The target is a DM13 domain-containing protein from Hymenobacter.

Target sequence: MPQLLKYLPLLGLLAAGSTACSSHDDAADPQPAAVTDPATLTTLKTGSVVAQGGTSSKGTLLVARNAAGKELVRLNPDFMTEFHTGSVAIYLARSADQIRVQRAANPANVLKVGVITQNGLQDLVYEGSHAGFTHVVLYCEAAQYNFGAAELK

Starting antibody Fv, the first template, numbered sequentially along each chain: VH: EVKLVESGGGLVKPGGSLKLSCAASGFTFSLSAFSWVRQTPEKRLEWVVSILSAGGKIYLDSVKGRFTVSRDNARNILYLQMTSLRSEDTAMYFCARLLYIKEKNVLVMDVWGAGTSVTVSS VL: DVLMTQTPLSLPVSLGDQASISCRSSQTLEDEDGGLRVDWFLQKPGQSPKLLIYKDSNRFSGVPDRFSGSGSGTDFTLKISRVEAEDLGVYYCFQSADIPRTFGGGTKLEIK

Computed backbone of the complex, before any changes:
Amino acid sequence: MPQLLKYLPLLGLLAAGSTACSSHDDAADPQPAAVTDPATLTTLKTGSVVAQGGTSSKGTLLVARNAAGKELVRLNPDFMTEFHTGSVAIYLARSADQIRVQRAANPANVLKVGVITQNGLQDLVYEGSHAGFTHVVLYCEAAQYNFGAAELK
Amino acid sequence: EVKLVESGGGLVKPGGSLKLSCAASGFTFSLSAFSWVRQTPEKRLEWVVSILSAGGKIYLDSVKGRFTVSRDNARNILYLQMTSLRSEDTAMYFCARLLYIKEKNVLVMDVWGAGTSVTVSS
Amino acid sequence: DVLMTQTPLSLPVSLGDQASISCRSSQTLEDEDGGLRVDWFLQKPGQSPKLLIYKDSNRFSGVPDRFSGSGSGTDFTLKISRVEAEDLGVYYCFQSADIPRTFGGGTKLEIK
């Protein structure tokens, strides 16, 4: 039997062992949350990552609501992006365009959901709603550049 | 000591090809990102391409399709393959390491090589 | 593309003078945290560029405290409080807020 059942939420607490969950700035970054039991999630949207910037970004994700009524982005076990030069921010956005451009046009065009430092299964619980956003965008803040985007369907 | 050494420059006719090398030492090459930057005879600096540690590549539009950046992590060598060279590609070519500064969440070109000269002329 | 305009093109000084070099961008360089994505380099004759200041105002390791950077939005300044002979050369500003990354045209600091 695998030590980690891929679909069990108990193993998600081990994935939260990363201590590099914030970019150092004046505002606190979201902390990694425990992985939520799939049986208690309501799936709202799904998406598949299309790589940008010549990166190896790929995999699948979903937007869901937990039993407490809070929304989250789940990066599925097949999710991968690049981390070797910095952390990656996860945004909800109104398009797949560069996050800097979208934010400059209107701050409401983007919503920062969290910051990740590792691949694979993770839940990013955020305040607010996915309503009006069409994409999840992978953004390297250190490089000021998109690594990929997933259209939400 | 962190060190970058470029080589492979030379005189080439328009339409020709050159492959530049950047030999690196004194740091963990496979975990690092790099840029190629060129300096024209008029002393203007122009960013050409960056390559991330996992292989992501971001090119200046005017060199896309003509230039290819690559890395050999086993030999600690960064390459720039240049094809379809034009007179405007004449420059001193530098490689530079992109250092991640976590406290400010930025990438900076902290170490540069001495450069290798490329002249594209009839 | 983000245009980086440096002034002056040439800055003659006497040793010990204060020097001020200006860089203006065609777009804001402010990132999501309010930081300014501008770096400053010095290229001495016959050498490659060397990093002085990153993210507007942060001195890189080993850079003397007579160098300071400041700016807002689209206007950036490098100051040298007391010019020494080792400070002579060409100064370049550089933006990393957008693709392509772009440099200013350079400011030559030289003796009167």

All structures and outcomes here are computed predictions, untested by experiment.

## Candidate 1

Light-chain R37→H replaces a CDR-L1 arginine that hydrogen-bonds to the backbone of target E141 and A142 and rests against Q144. Might this variant be expected to bind more poorly?

Yes, poorer binding is expected. Histidine makes no lasting contact, probably for lack of reach. Light-chain E32 gains a salt bridge to target K112 but loses its hold on E141 and Q144.

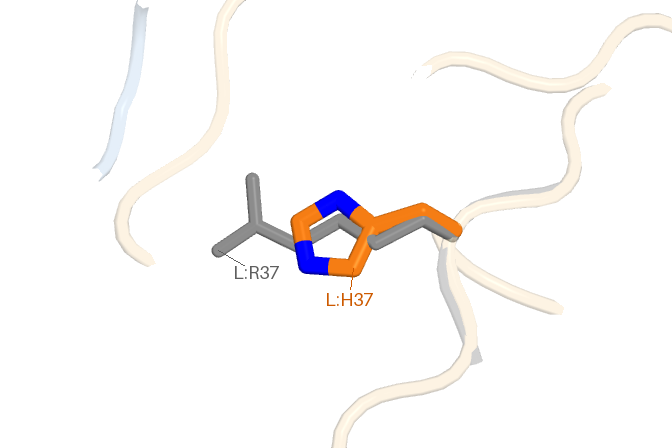
Light-chain R37→H, with the old side chain gray and the new orange; target residues, blue in other close-ups, are too distant to appear. Throughout, dashed lines are the polar contacts of just the one model drawn; some don't hold up in repeat predictions, and the text doesn't count them.

## Candidate 2

Heavy-chain L107→S alters a CDR-H3 leucine lying against target A142 and A143, while light-chain A97→G alters a CDR-L3 alanine grazing target R100 and Q144. Is the pair expected to enhance or reduce affinity?

It is expected to reduce it sharply. No reliable pose emerges. Losing leucine's nonpolar contact may contribute, but the two effects cannot be separated.

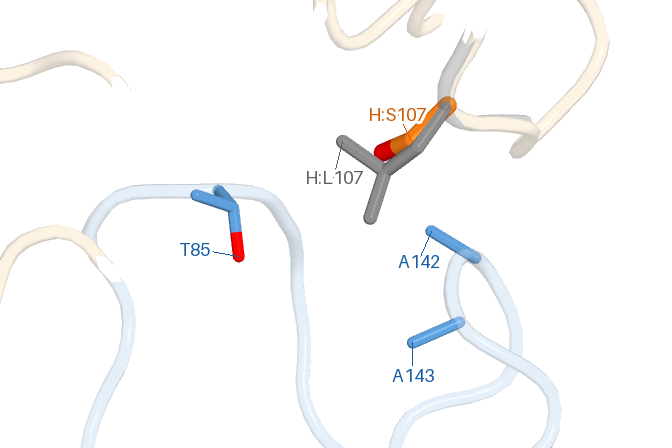
Heavy-chain L107→S, overlaid on the template's pose beside target T85, A142 and A143.

## Candidate 3

Heavy-chain L31→H changes a CDR-H1 residue without stable contacts, and heavy-chain G56→E changes a CDR-H2 glycine skimming target G53, G54, T55 and E82. Does this improve predicted binding?

No, it is a regression. Histidine stays unengaged, while glutamate presses against target T55, E82 and F147. Repulsion from E82 is plausible, though neither substitution is tested alone.

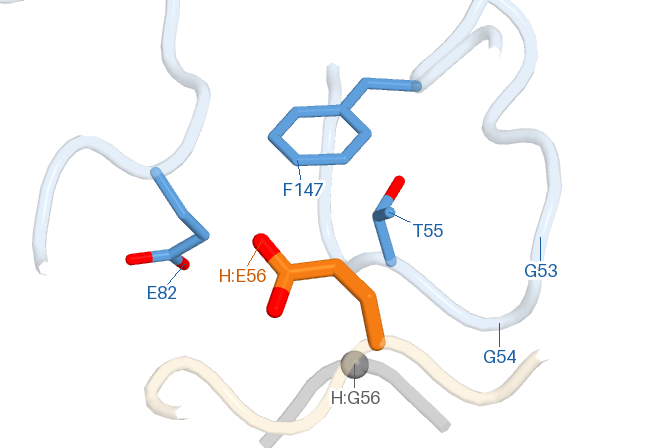
Heavy-chain G56→E with target G53, G54, T55, E82 and F147.

## Candidate 4

Light-chain D56→A affects an unengaged CDR-L2 residue, and light-chain R101→Y replaces a CDR-L3 arginine hydrogen-bonded to the backbone of target A143. Might binding be expected to suffer?

No, it should improve, and this becomes the template. Tyrosine keeps the bond, alanine contacts nothing steadily, and light-chain D33 no longer lies near target D25. Reduced repulsion may help, but neither substitution can claim the credit alone.

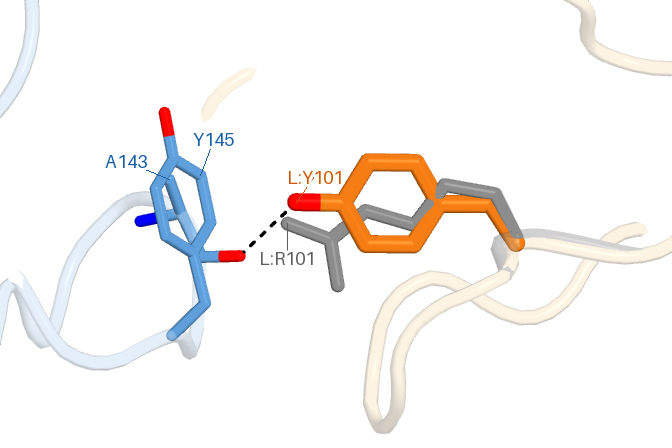
Light-chain R101→Y with target A143 and Y145.

## Candidate 5

Light-chain Y101→V replaces the tyrosine now bonded to target A143. Is it expected to be affinity-enhancing or affinity-reducing?

It is expected to be strongly reducing. Valine loses contact, the pose shifts, and despite new CDR-H2 contacts, CDR-L1 loses hydrogen bonds to target R100 and Q144. The position apparently needs a long hydrogen-bond donor.

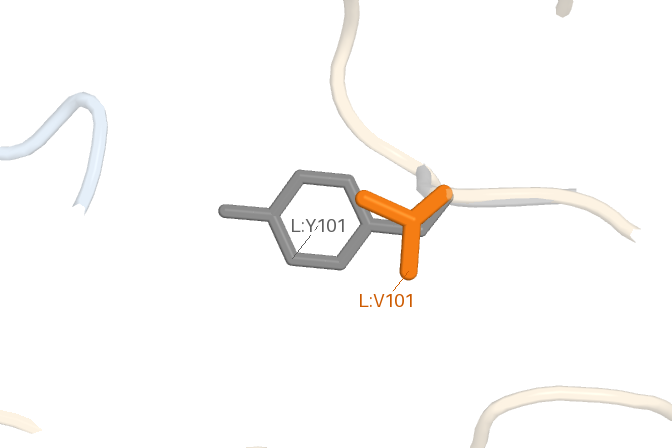
Light-chain Y101→V, with no target residue near enough to draw.

## Candidate 6

Heavy-chain G56→K replaces a glycine whose backbone now hydrogen-bonds to target E82. Does this represent a predicted improvement?

No, it is a large regression, with no dependable pose. Since candidates carrying either charge here fare badly, limited room or a need for glycine's flexibility may matter more than charge.

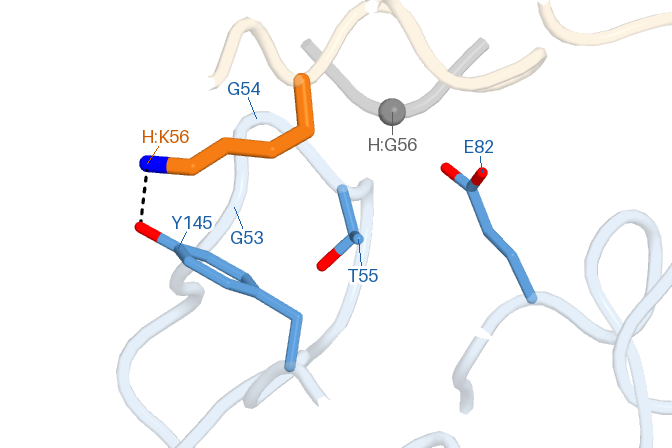
Heavy-chain G56→K with target G53, G54, T55, E82 and Y145.

## Candidate 7

Light-chain D31→E lengthens a CDR-L1 residue that brushes target Q144. Might weaker binding be expected?

Yes, much weaker binding is predicted. Glutamate only grazes target R100, R103 and Q144. The antibody shifts, and light-chain E32 loses its salt bridge to target R103 and its contacts with E141 and Q144. The extra methylene seemingly unsettles this important neighbor.

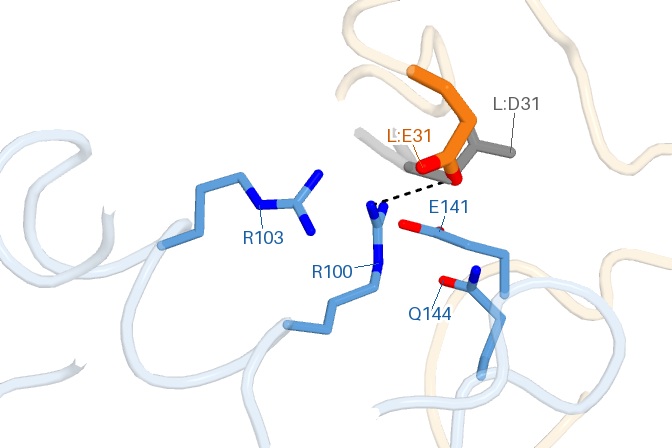
Light-chain D31→E with target R100, R103, E141 and Q144.

## Candidate 8

Light-chain I99→Y replaces a CDR-L3 isoleucine nestled against target Q98 and Y145. Is affinity expected to rise or fall?

It is expected to fall. Tyrosine retains only the Y145 contact, suggesting that a compact, branched side chain fits better than a broad ring.

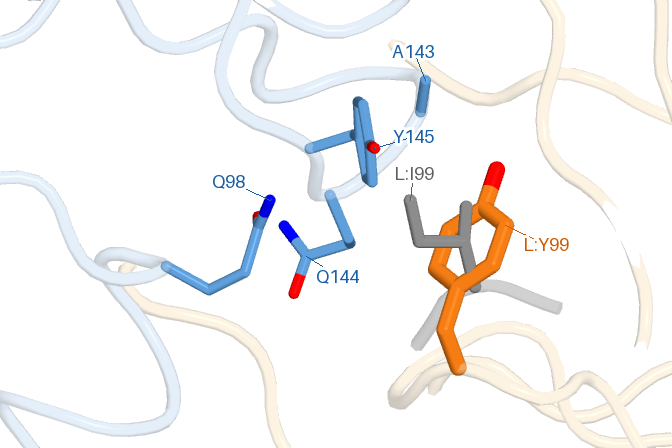
Light-chain I99→Y with target Q98, A143, Q144 and Y145.

## Candidate 9

Light-chain A97→Q enlarges an alanine that now touches target R100 and hydrogen-bonds to it through the backbone. Does modelled binding improve?

No, it worsens greatly. Glutamine merely skims target Q144, the pose moves, and light-chain T28 also loses its bond to target R100. There is probably too little room for glutamine.

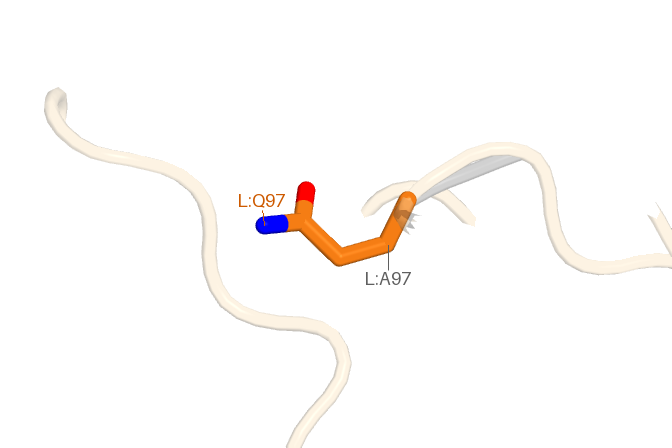
Light-chain A97→Q, with no target residue near enough to draw.

## Candidate 10

Heavy-chain L31→W enlarges a leucine with no lasting target contact. Might this variant be expected to bind more poorly?

No, binding should be similar, so the template stays. The pose shifts, and tryptophan brushes target H84 and T85, perhaps too lightly to matter.

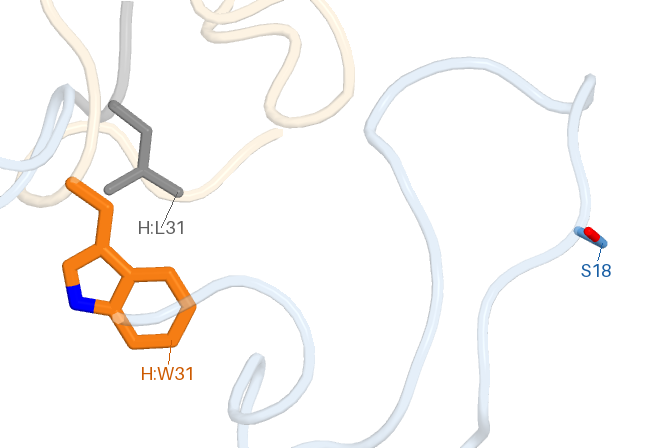
Heavy-chain L31→W with target S18.

## Candidate 11

Heavy-chain L31→A shortens the same unengaged leucine. Is it expected to enhance or reduce affinity?

It is expected to enhance it, and this becomes the template. Alanine makes only glancing contact with target G17, S18 and H84, which does not explain the gain.

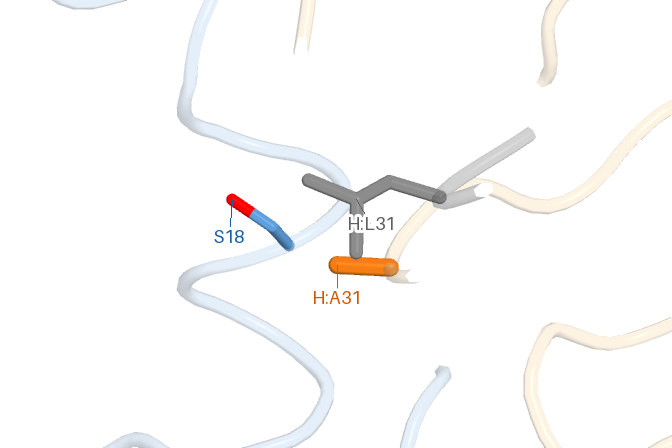
Heavy-chain L31→A with target S18.

## Candidate 12

Light-chain A97→S adds a hydroxyl to an alanine that, in this template, grazes target R100 and Q144. Is this a predicted improvement?

No, it is neither better nor worse, and is not kept. Serine hydrogen-bonds to target R100 in a shifted pose. Unlike glutamine, it seems small enough to fit.

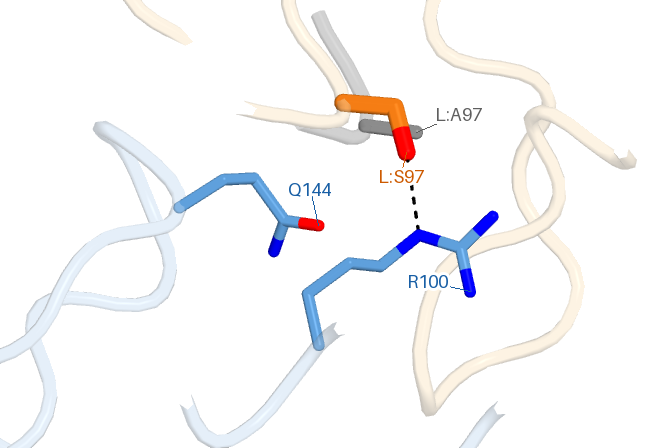
Light-chain A97→S with target R100 and Q144.

## Candidate 13

Heavy-chain L52→M replaces a CDR-H2 leucine resting on target F147, and light-chain F60→V changes an unengaged CDR-L2 residue. Might poorer binding be expected?

No, binding should be comparable, and the template stands. Methionine lies against target H84 and Y145, while valine stays unengaged. The new packing may simply offset the old.

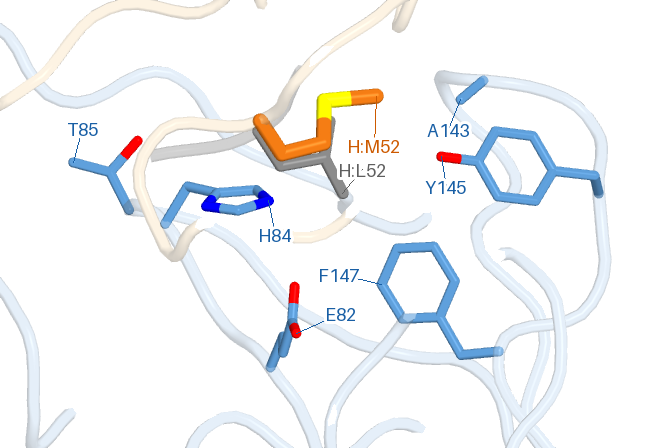
Heavy-chain L52→M with target H84, Y145, F147 and nearby residues.

## Candidate 14

Light-chain R37→G removes the side chain that touches target Q144 and bonds to the backbone of E141 and A142. Is affinity expected to rise or fall?

It is expected to fall steeply, and no trustworthy pose remains. Together with the histidine result, this suggests that arginine's reach and hydrogen-bond donors anchor the interface.

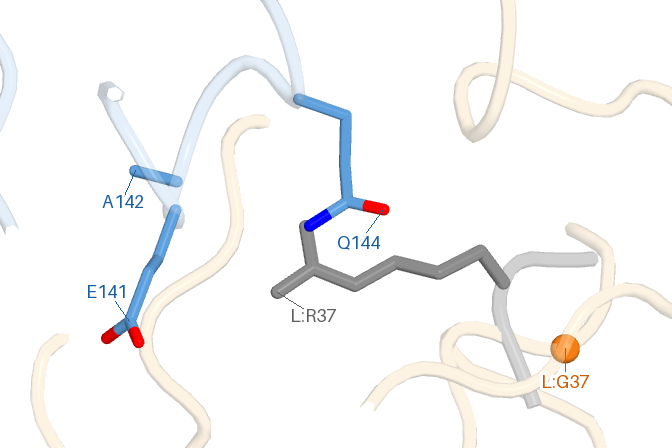
Light-chain R37→G, overlaid on the template's pose beside target E141, A142 and Q144.

## Candidate 15

Heavy-chain R97→L replaces a CDR-H3 arginine lacking stable target contacts. Does predicted binding improve?

No, it is about level, and the template is retained. In a shifted pose, leucine meets target Y7 and heavy-chain L52 meets target H84, apparently without net benefit.

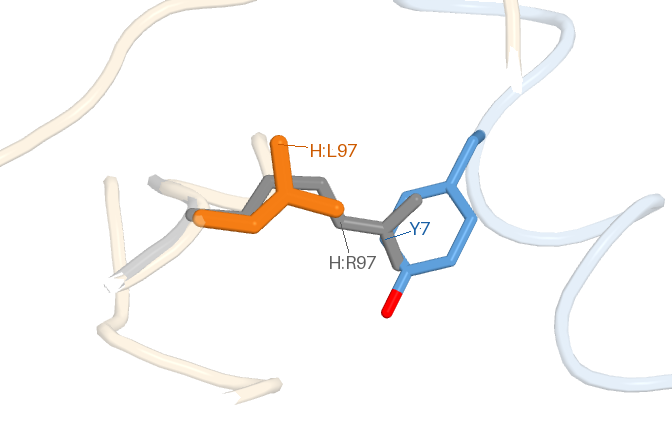
Heavy-chain R97→L with target Y7.

## Candidate 16

Heavy-chain S53→G removes a CDR-H2 side chain that touches target H84 and bonds to its backbone. Light-chain D98→S replaces a CDR-L3 aspartate lying against target R100. Might the pair be expected to weaken binding?

No, binding should be similar, and neither is kept. Glycine's backbone bonds to target H84, while serine just reaches R100. As the pose shifts, heavy-chain L52 and Y100 meet target H84 and T85 respectively, perhaps compensating.

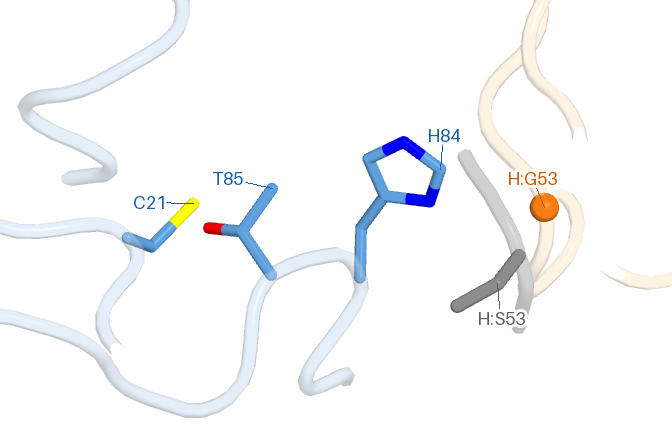
Heavy-chain S53→G with target C21, H84 and T85.

## Candidate 17

Heavy-chain A54→K replaces a CDR-H2 alanine touching target E82 and H84. Is it expected to be affinity-enhancing or affinity-reducing?

It is expected to be enhancing, and is kept. Lysine retains both contacts and adds a hydrogen bond from its backbone to target H84, which heavy-chain L52 also meets in the shifted pose. Positive charge may suit target E82, although no salt bridge appears.

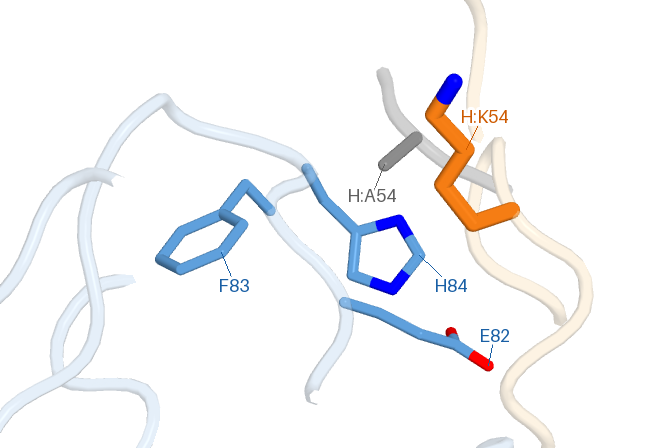
Heavy-chain A54→K with target E82, F83 and H84.

## What the target favors

Candidate 17 is the best overall and is predicted to bind far better than the starting antibody. It carries heavy-chain L31→A and A54→K with light-chain D56→A and R101→Y.

Final sequence: VH: EVKLVESGGGLVKPGGSLKLSCAASGFTFSASAFSWVRQTPEKRLEWVVSILSKGGKIYLDSVKGRFTVSRDNARNILYLQMTSLRSEDTAMYFCARLLYIKEKNVLVMDVWGAGTSVTVSS VL: DVLMTQTPLSLPVSLGDQASISCRSSQTLEDEDGGLRVDWFLQKPGQSPKLLIYKASNRFSGVPDRFSGSGSGTDFTLKISRVEAEDLGVYYCFQSADIPYTFGGGTKLEIK

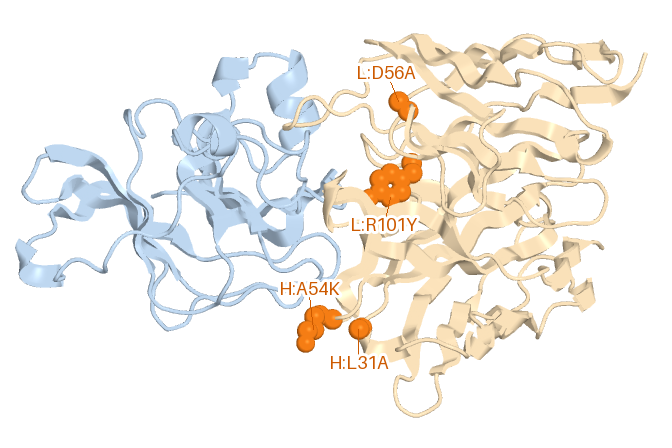
The final complex, with the target pale blue, the antibody pale orange and the substituted side chains as orange spheres.

The predictions favor long hydrogen-bond donors facing the backbone of target E141 to A143, supplied by light-chain R37 and Y101. Acidic light-chain E32 and D98 pair with target R103 and R100, although the D98 contact appears more dispensable. The backbones of light-chain T28, E30 and A97 also hold target R100, and branched light-chain I99 suits target Q98 and Y145.

On the heavy chain, they favor lysine at 54 beside target E82 and H84, glycine at 56 and alanine at 31. Nonpolar heavy-chain L52, I58 and L107 cover target F147, Y145 and A143 respectively. Heavy-chain Y100 and N105 rest on target A142, while heavy-chain S53 and K57 hydrogen-bond to target H84 and G53.

The predictions argue against short side chains at light-chain 37 or 101, lengthening light-chain D31, and adding bulk at light-chain 97, light-chain 99 or heavy-chain 56.